# Designing a minibinder against a short-chain flavodoxin

The target is a short-chain flavodoxin from Aerococcaceae, or possibly one domain of it.

Target sequence: MTKALIVYASLTGNTEEAAEILGEALIYYGMEAHLKSIEQADVIDFLDYDICIVGSYTYGPGTKGELPIECQEFYKDLATIDLSEKYYMVFGSGDDFYPEWCTAVDDFCYQFQKTGAREGTPSYKFNLNPEEKEIEDLYERAKILSQNILEKE

Starting binder: MRELSPDERRRLARRAIAILARVQGAASRREPTPEERAELREILDEIEASGHDSPIFRQLAAGLEEALAQ

Predicted complex (target, then binder):
Amino acid sequence: MTKALIVYASLTGNTEEAAEILGEALIYYGMEAHLKSIEQADVIDFLDYDICIVGSYTYGPGTKGELPIECQEFYKDLATIDLSEKYYMVFGSGDDFYPEWCTAVDDFCYQFQKTGAREGTPSYKFNLNPEEKEIEDLYERAKILSQNILEKE
Amino acid sequence: MRELSPDERRRLARRAIAILARVQGAASRREPTPEERAELREILDEIEASGHDSPIFRQLAAGLEEALAQ
């Protein structure tokens, strides 16, 4: 059975809620999903999974968007691990009032590309808290991921 | 009959998602327990009573109906 690990960083709960919804959507589409807070995760945890997922908010209103402090070691370590033949996805929350919106998502996508993992579904950026629309979008992302993995086999 | 607020829609959708993941997930695919059947019916009844119509609510309602049928 295809297994996914969602590692998330959340300040106000928005990204954590999205991680929960995505995990439930992956299960709905026939995958196994596990969640871990990034403070409790190590990049080597991904080695036991077929799908490697990171969810992160972007910090830095009034400055350039920055990775959360709790993500910086994980981010650095991610560049050093081989995730060949695995899939990745990145999602995260931001505030589109600021010009550098959801840049942590882009940063993690860049880092995953160094690992050899393939994009399993498009990255997902959302504004503030998940509502009905965001639930629908996360379900669509899980559906795409399921389809891509099944068609590869 | 009053319409569900956005927050009520979110909470109802989250309840539906959680029970469907438990009952219909591939790793745990099985018949619902009597308690789960009651919860599935309650959520479906609440969705139908609300009159709310959206793509995700249609998908969730169909899943709840399928779970209740088996």

All structures and binding changes described here are computational predictions, not laboratory observations.

1. Does changing serine 54 to lysine and isoleucine 56 to methionine make the binder stickier? Result: no, it is predicted to be less sticky. The binder's loop residue Ser54 hydrogen-bonds to target Glu132, while Ile56, on helix 3, rests against target Glu132, Glu136 and Tyr139. The variant has no reliable pose, and neither substitution can be blamed alone. The starting design remains the parent, the best so far, on which each step builds.

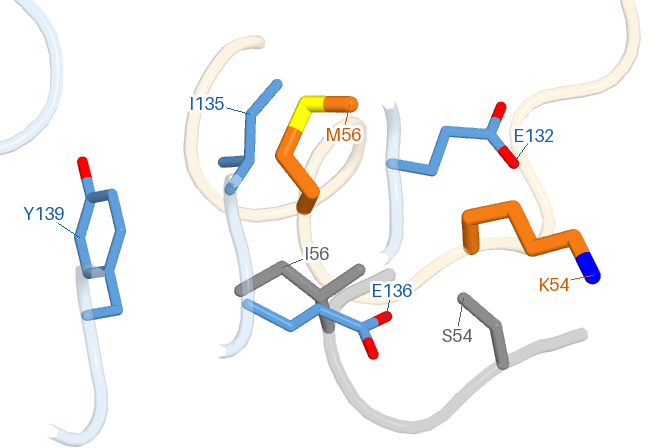
Serine 54 to lysine and isoleucine 56 to methionine, with old side chains gray, new ones orange, and target Glu132, Ile135, Glu136 and Tyr139 blue. Only one of the repeated predictions is pictured each time, with dashes for its possible hydrogen bonds; the description keeps to bonds found in a majority of the models.

2. Is the arginine 14 to tyrosine version a better binder than the parent? Result: no, it is modelled as poorer and is dropped. On helix 1, Arg14 forms salt bridges with target Glu17, Glu20 and Glu24 and lies against Ile21 and Ile135. Tyrosine has no positive charge for this acidic patch, which may explain why no convincing pose emerges.

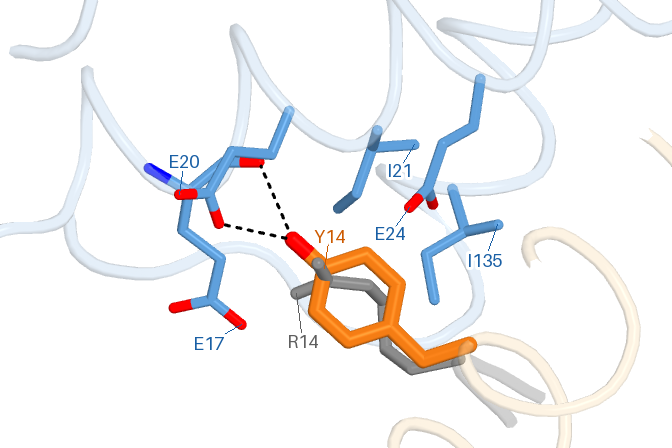
Arginine 14 to tyrosine, beside target Glu17, Glu20 and Glu24.

3. What is the verdict on glycine 25 to asparagine with glutamine 59 to valine? Result: neutral in the prediction, so the parent stays. Binder position 25 loses its faint contact with target Ile27. Position 59 trades a hydrogen bond to target Tyr29 for packing against Tyr28 and Tyr139, perhaps an even exchange.

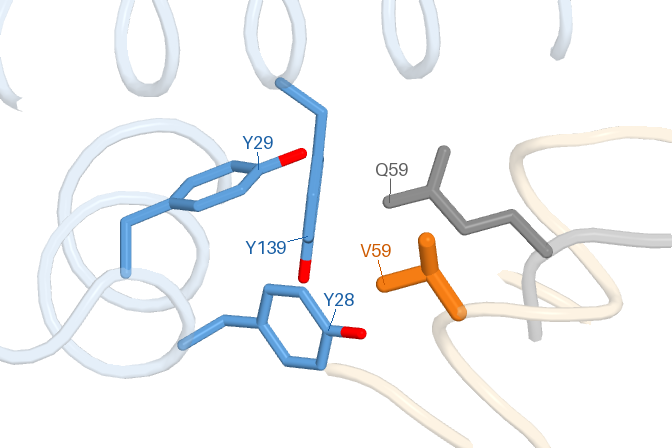
Glutamine 59 to valine, with target Tyr28, Tyr29 and Tyr139.

4. Should alanine 26 to glycine count as a gain-of-binding substitution? Result: no, predicted binding is about level, and it is not kept. Ala26 only grazes target Ile27 and glycine makes no lasting contact, so little seems to be at stake.

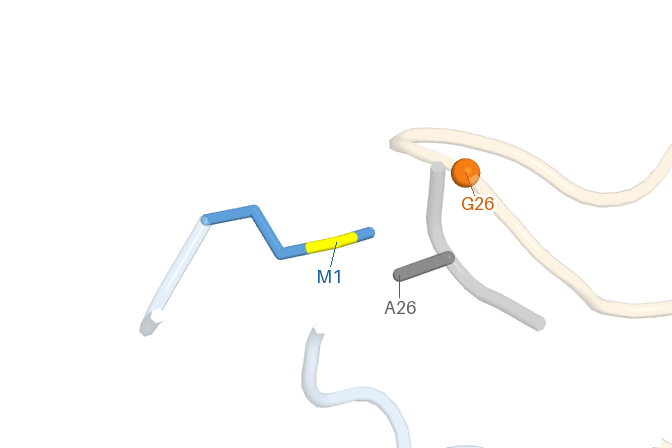
Alanine 26 to glycine, with target Met1 and the old binder overlaid on the new pose.

5. Does alanine 13 to valine strengthen binding? Result: no, computed binding weakens, and alanine stays. Ala13 just reaches target Ile135, and the valine variant cannot be placed reliably. There may be too little room for a branched side chain.

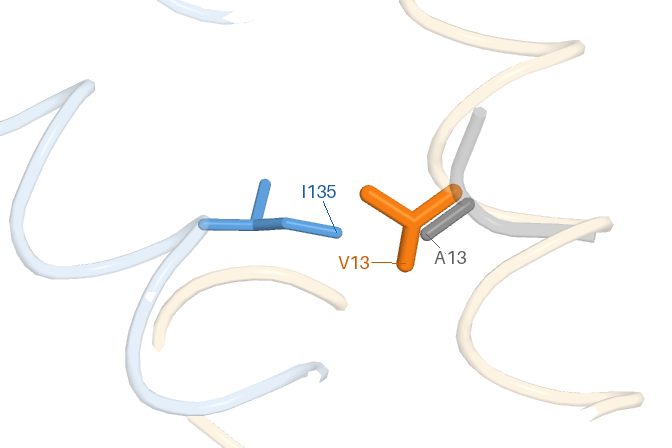
Alanine 13 to valine, next to target Ile135.

6. Do alanine 18 to arginine and glutamine 59 to methionine make the binder stickier? Result: yes, it is predicted to be stickier and becomes the parent. Where Ala18 hardly reaches target Glu24, Arg18 forms a salt bridge. Met59 gives up the hydrogen bond to target Tyr29 and settles against Tyr139. Either the charge pairing or the nonpolar packing could be responsible, or both.

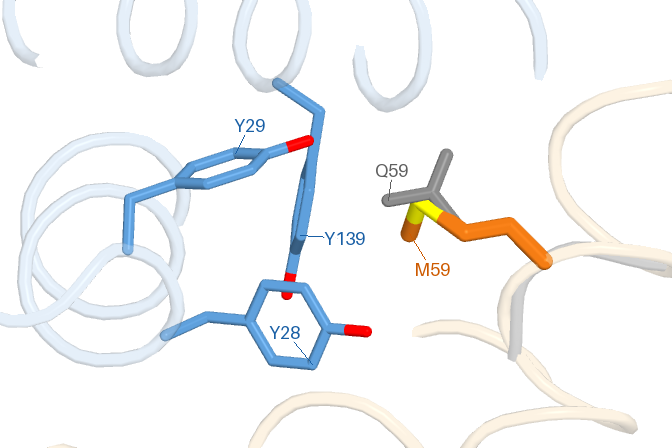
Glutamine 59 to methionine, with target Tyr28, Tyr29 and Tyr139.

7. Is the arginine 9 to isoleucine version a better binder? Result: no, it is modelled on par with the parent, which stays. Ile9 presses against target Glu132, which Arg9 only skims. Elsewhere, binder Arg14, Leu20 and Ala21 lose their respective contacts with target Ile135, Tyr28 and Ile27, possibly cancelling any benefit.

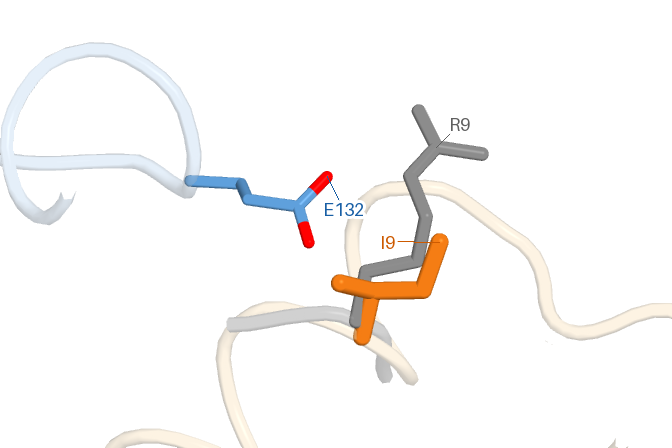
Arginine 9 to isoleucine, beside target Glu132.

8. What is the verdict on serine 54 to glycine? Result: detrimental to predicted binding, so serine stays. Glycine lacks the hydroxyl for hydrogen bonding to target Glu132 and may also loosen the binder's loop. With no dependable pose for the variant, both explanations are inferences.

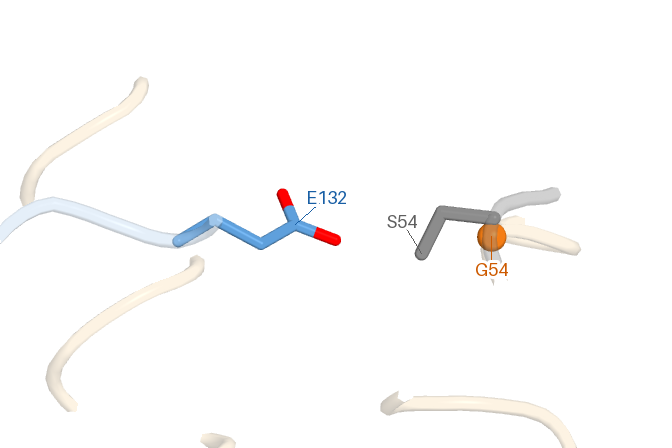
Serine 54 to glycine, beside target Glu132.

9. Should arginine 10 to tyrosine count as a gain-of-binding substitution? Result: yes, it gains predicted binding and is carried forward. Arg10 makes a salt bridge with target Glu17, hydrogen-bonds to the Pro130 backbone and touches Glu131. Tyr10 hydrogen-bonds to target Glu17 and lies across it, Ile21, Pro130, Glu131 and Ile135. The ring's broader packing apparently outweighs the lost salt bridge, even as binder Leu20 and Ala26 part from target Tyr28 and Gly30.

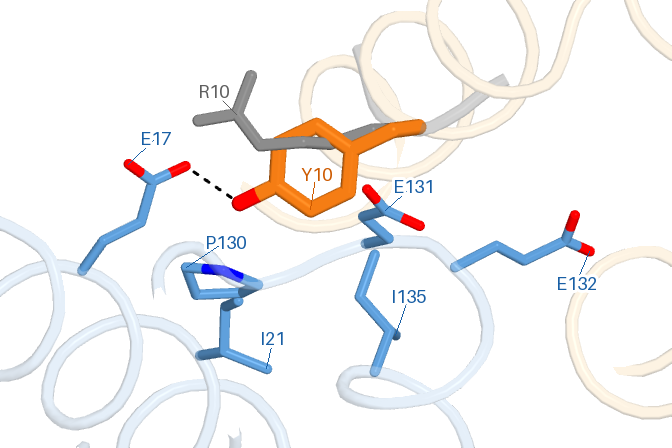
Arginine 10 to tyrosine, among target Glu17, Ile21, Pro130, Glu131 and Ile135.

10. Does glutamine 24 to methionine strengthen binding? Result: no, computed binding stays about the same, and the parent is unchanged. Binder Gln24 brushes target Ile27 and Tyr28. Methionine sits more firmly on Tyr28, but that seems too little to matter.

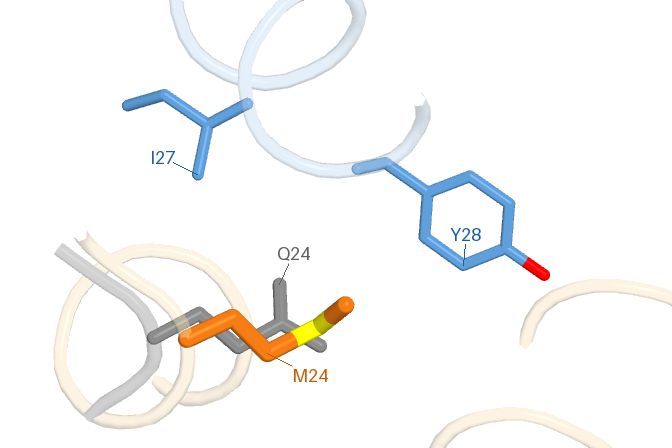
Glutamine 24 to methionine, near target Ile27 and Tyr28.

11. Does methionine 59 to isoleucine make the binder stickier? Result: no, it is expected to be about equally sticky, so methionine stays. Both side chains lean on target Tyr28 and Tyr139, suggesting that these rings accept either aliphatic shape.

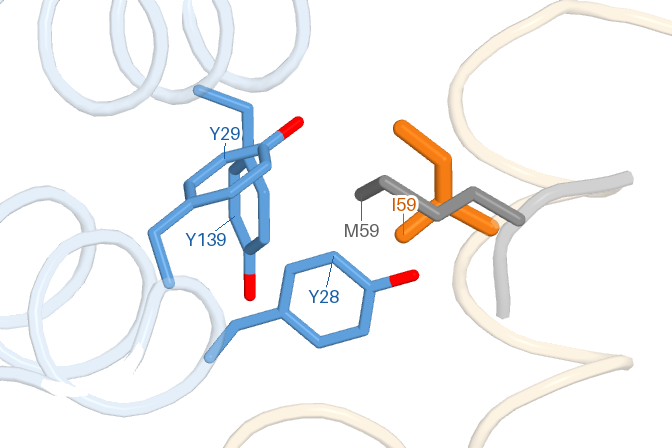
Methionine 59 to isoleucine, with target Tyr28, Tyr29 and Tyr139.

12. Is the isoleucine 17 to threonine version a better binder? Result: yes, it is predicted to be far better and becomes the parent. Binder Ile17 lies against target Ile21, Glu24 and Tyr139. Threonine keeps the Tyr139 contact and hydrogen-bonds to Glu24, although both it and binder Tyr10 lose touch with target Ile21. A hydroxyl is probably a much better neighbor for that carboxylate than a hydrocarbon is.

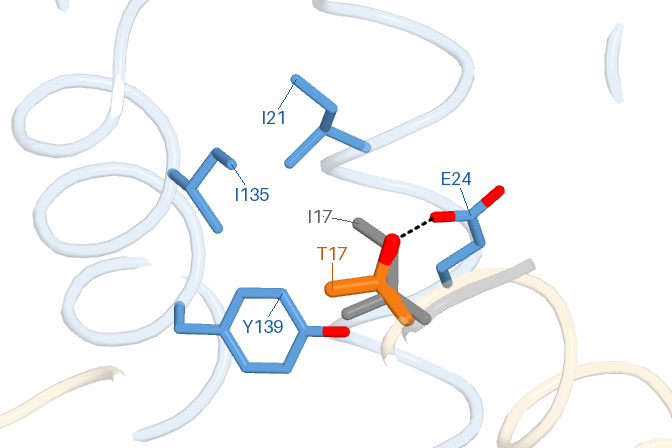
Isoleucine 17 to threonine, among target Ile21, Glu24, Ile135 and Tyr139.

13. What is the verdict on alanine 21 to isoleucine? Result: strongly detrimental in the prediction, and it is discarded. Binder Ala21 touches target Glu24. Isoleucine adds target Ile27 and Tyr28, and binder Tyr10 regains target Ile21. These added contacts do not explain the loss, though crowding is one possibility.

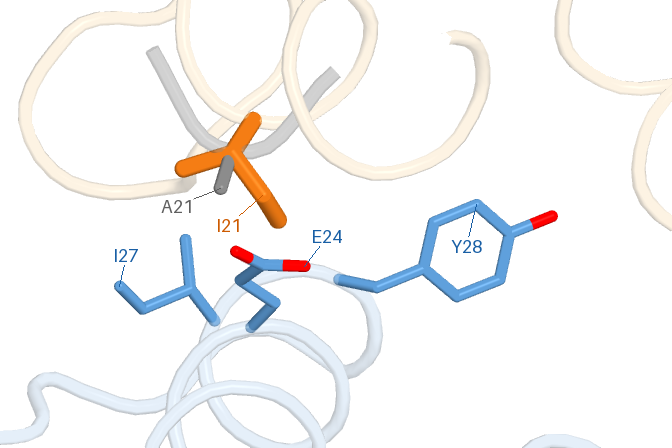
Alanine 21 to isoleucine, facing target Glu24, Ile27 and Tyr28.

14. Should tyrosine 10 to phenylalanine with glutamine 24 to isoleucine count as a gain-of-binding variant? Result: yes, it gains modelled binding, and both substitutions are kept. Phe10 loses the hydrogen bond to target Glu17 but retains the ring's packing and adds Ile21. Binder Ile24 rests on target Ile27 and Tyr28, which glutamine only brushes, and binder Ala21 also reaches Ile27. Better nonpolar coverage is a plausible cause, though this step isolates neither substitution.

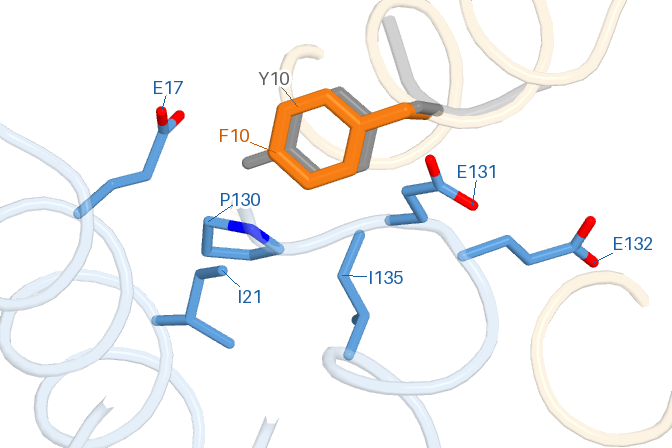
Tyrosine 10 to phenylalanine, among target Glu17, Ile21, Pro130, Glu131 and Ile135.

15. Do glycine 25 to tryptophan and proline 55 to lysine strengthen binding? Result: no, predicted binding is much weaker, and the parent stays. Gly25 sits just within reach of target Ile27, while Pro55 rests on target Glu136. The variant yields no trustworthy pose. Tryptophan may be too bulky, or losing proline may unsettle the binder's helix 3.

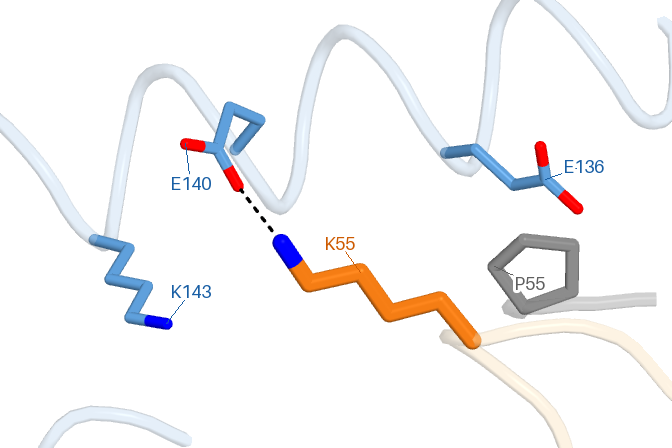
Proline 55 to lysine, near target Glu136, Glu140 and Lys143.

16. Does methionine 59 to phenylalanine make the binder stickier? Result: no, it is computed to be far less sticky and is dropped. Met59 lies against target Tyr28 and Tyr139, whereas Phe59 meets Ile135 and Tyr139 with the binder sitting differently. The rigid ring may not fit where aliphatic side chains do.

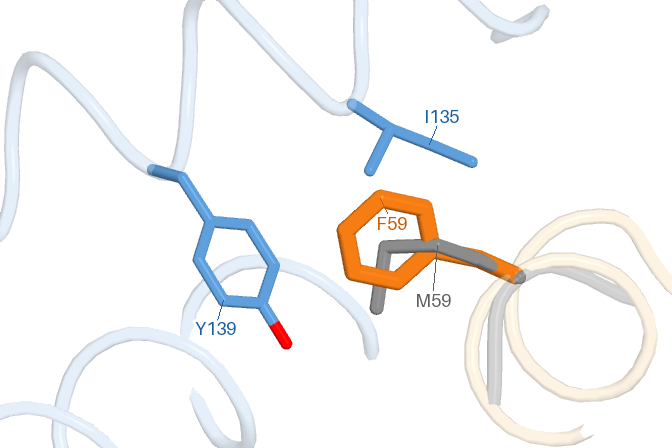
Methionine 59 to phenylalanine, with target Ile135 and Tyr139 and the old binder overlaid on the new pose.

17. Is the version with arginine 9 to histidine and arginine 14 to histidine a better binder? Result: no, it is modelled as poorer, so both arginines stay. His9 scarcely reaches target Glu132, against which Arg9 now rests. His14 touches target Glu17 and Ile21 and hydrogen-bonds to Glu24, but the salt bridges at this position vanish. So does the one binder Arg18 now makes with target Glu17. Histidine is mostly uncharged, so lost charge pairing is a likely cause.

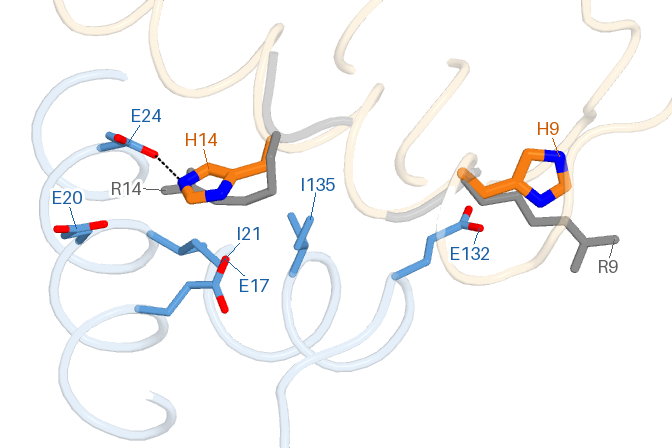
Arginines 9 and 14 to histidine, with target Glu17, Glu20, Glu24 and Glu132.

18. What is the verdict on phenylalanine 10 to leucine with phenylalanine 57 to aspartate? Result: highly detrimental to predicted binding, and neither is kept. Phe10 covers the target patch around Ile21, Pro130 and Ile135, and Phe57 lies against target Glu132. Leucine may cover less, and aspartate may repel the glutamate, but the variant has no reliable pose and the effects cannot be separated.

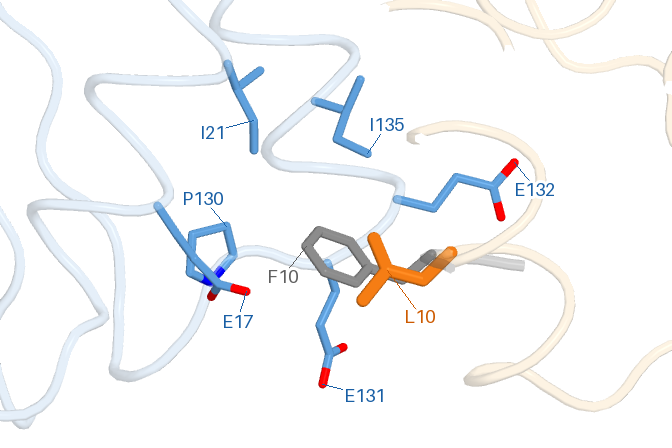
Phenylalanine 10 to leucine, among target Glu17, Ile21, Pro130, Glu131 and Ile135.

19. Should arginine 14 to alanine count as a gain-of-binding substitution? Result: no, predicted binding falls sharply, and the parent stands. Alanine gives up the salt bridges to target Glu17, Glu20 and Glu24 and the Ile21 contact, and only grazes Ile135. Binder Arg18 also loses its bridge to target Glu17. Together with the tyrosine and histidine variants, this suggests that Arg14 anchors the interface through both charge and reach.

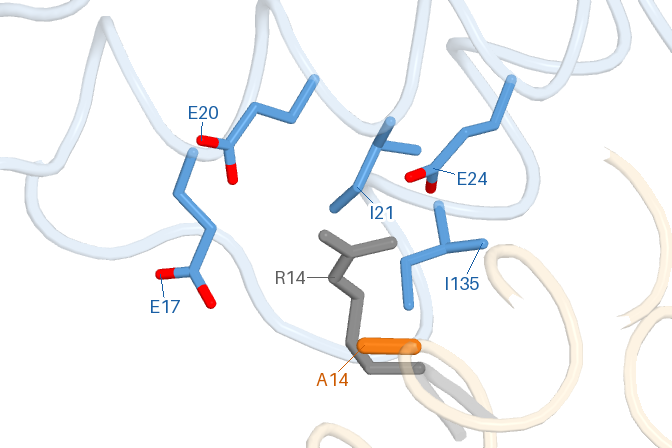
Arginine 14 to alanine, beside target Glu17, Glu20, Ile21, Glu24 and Ile135.

The best design is the one from step 14, predicted to bind far better than the start, with a confidently modelled interface. It carries arginine 10 to phenylalanine, isoleucine 17 to threonine, alanine 18 to arginine, glutamine 24 to isoleucine and glutamine 59 to methionine.

Final binder: MRELSPDERFRLARRATRILARVIGAASRREPTPEERAELREILDEIEASGHDSPIFRMLAAGLEEALAQ

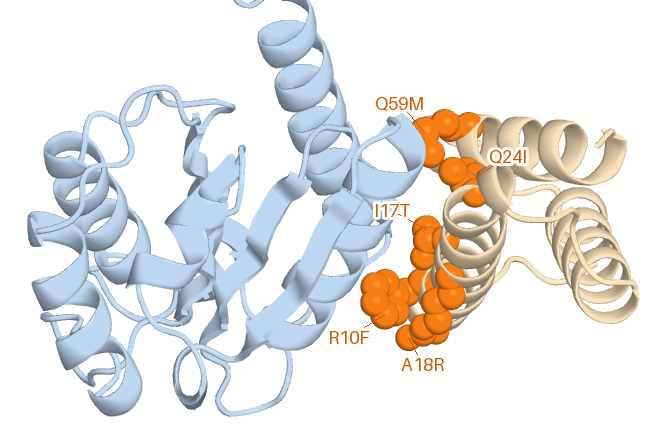
The final complex, with the target pale blue, the binder pale orange and side chains that differ from the start as orange spheres.

So what does this target want? On the binder's helix 1, the predictions favor positive or hydrogen-bonding partners for target Glu17, Glu20 and Glu24: Arg14 and Thr17 most clearly, and possibly Arg18. They also favor an aromatic ring at binder position 10, over target Ile21, Pro130 and Ile135. Aliphatic side chains at binder positions 24 and 59 appear to suit target Ile27, Tyr28 and Tyr139, although each arrives alongside another substitution. Near target Glu132 and Glu136, the predictions favor keeping the binder's Ser54, and probably Pro55, Ile56 and Phe57, which are changed only in pairs.

In the binder, the predictions argue against replacing Arg14, putting larger branched side chains in place of Ala13 or Ala21, and placing phenylalanine at position 59.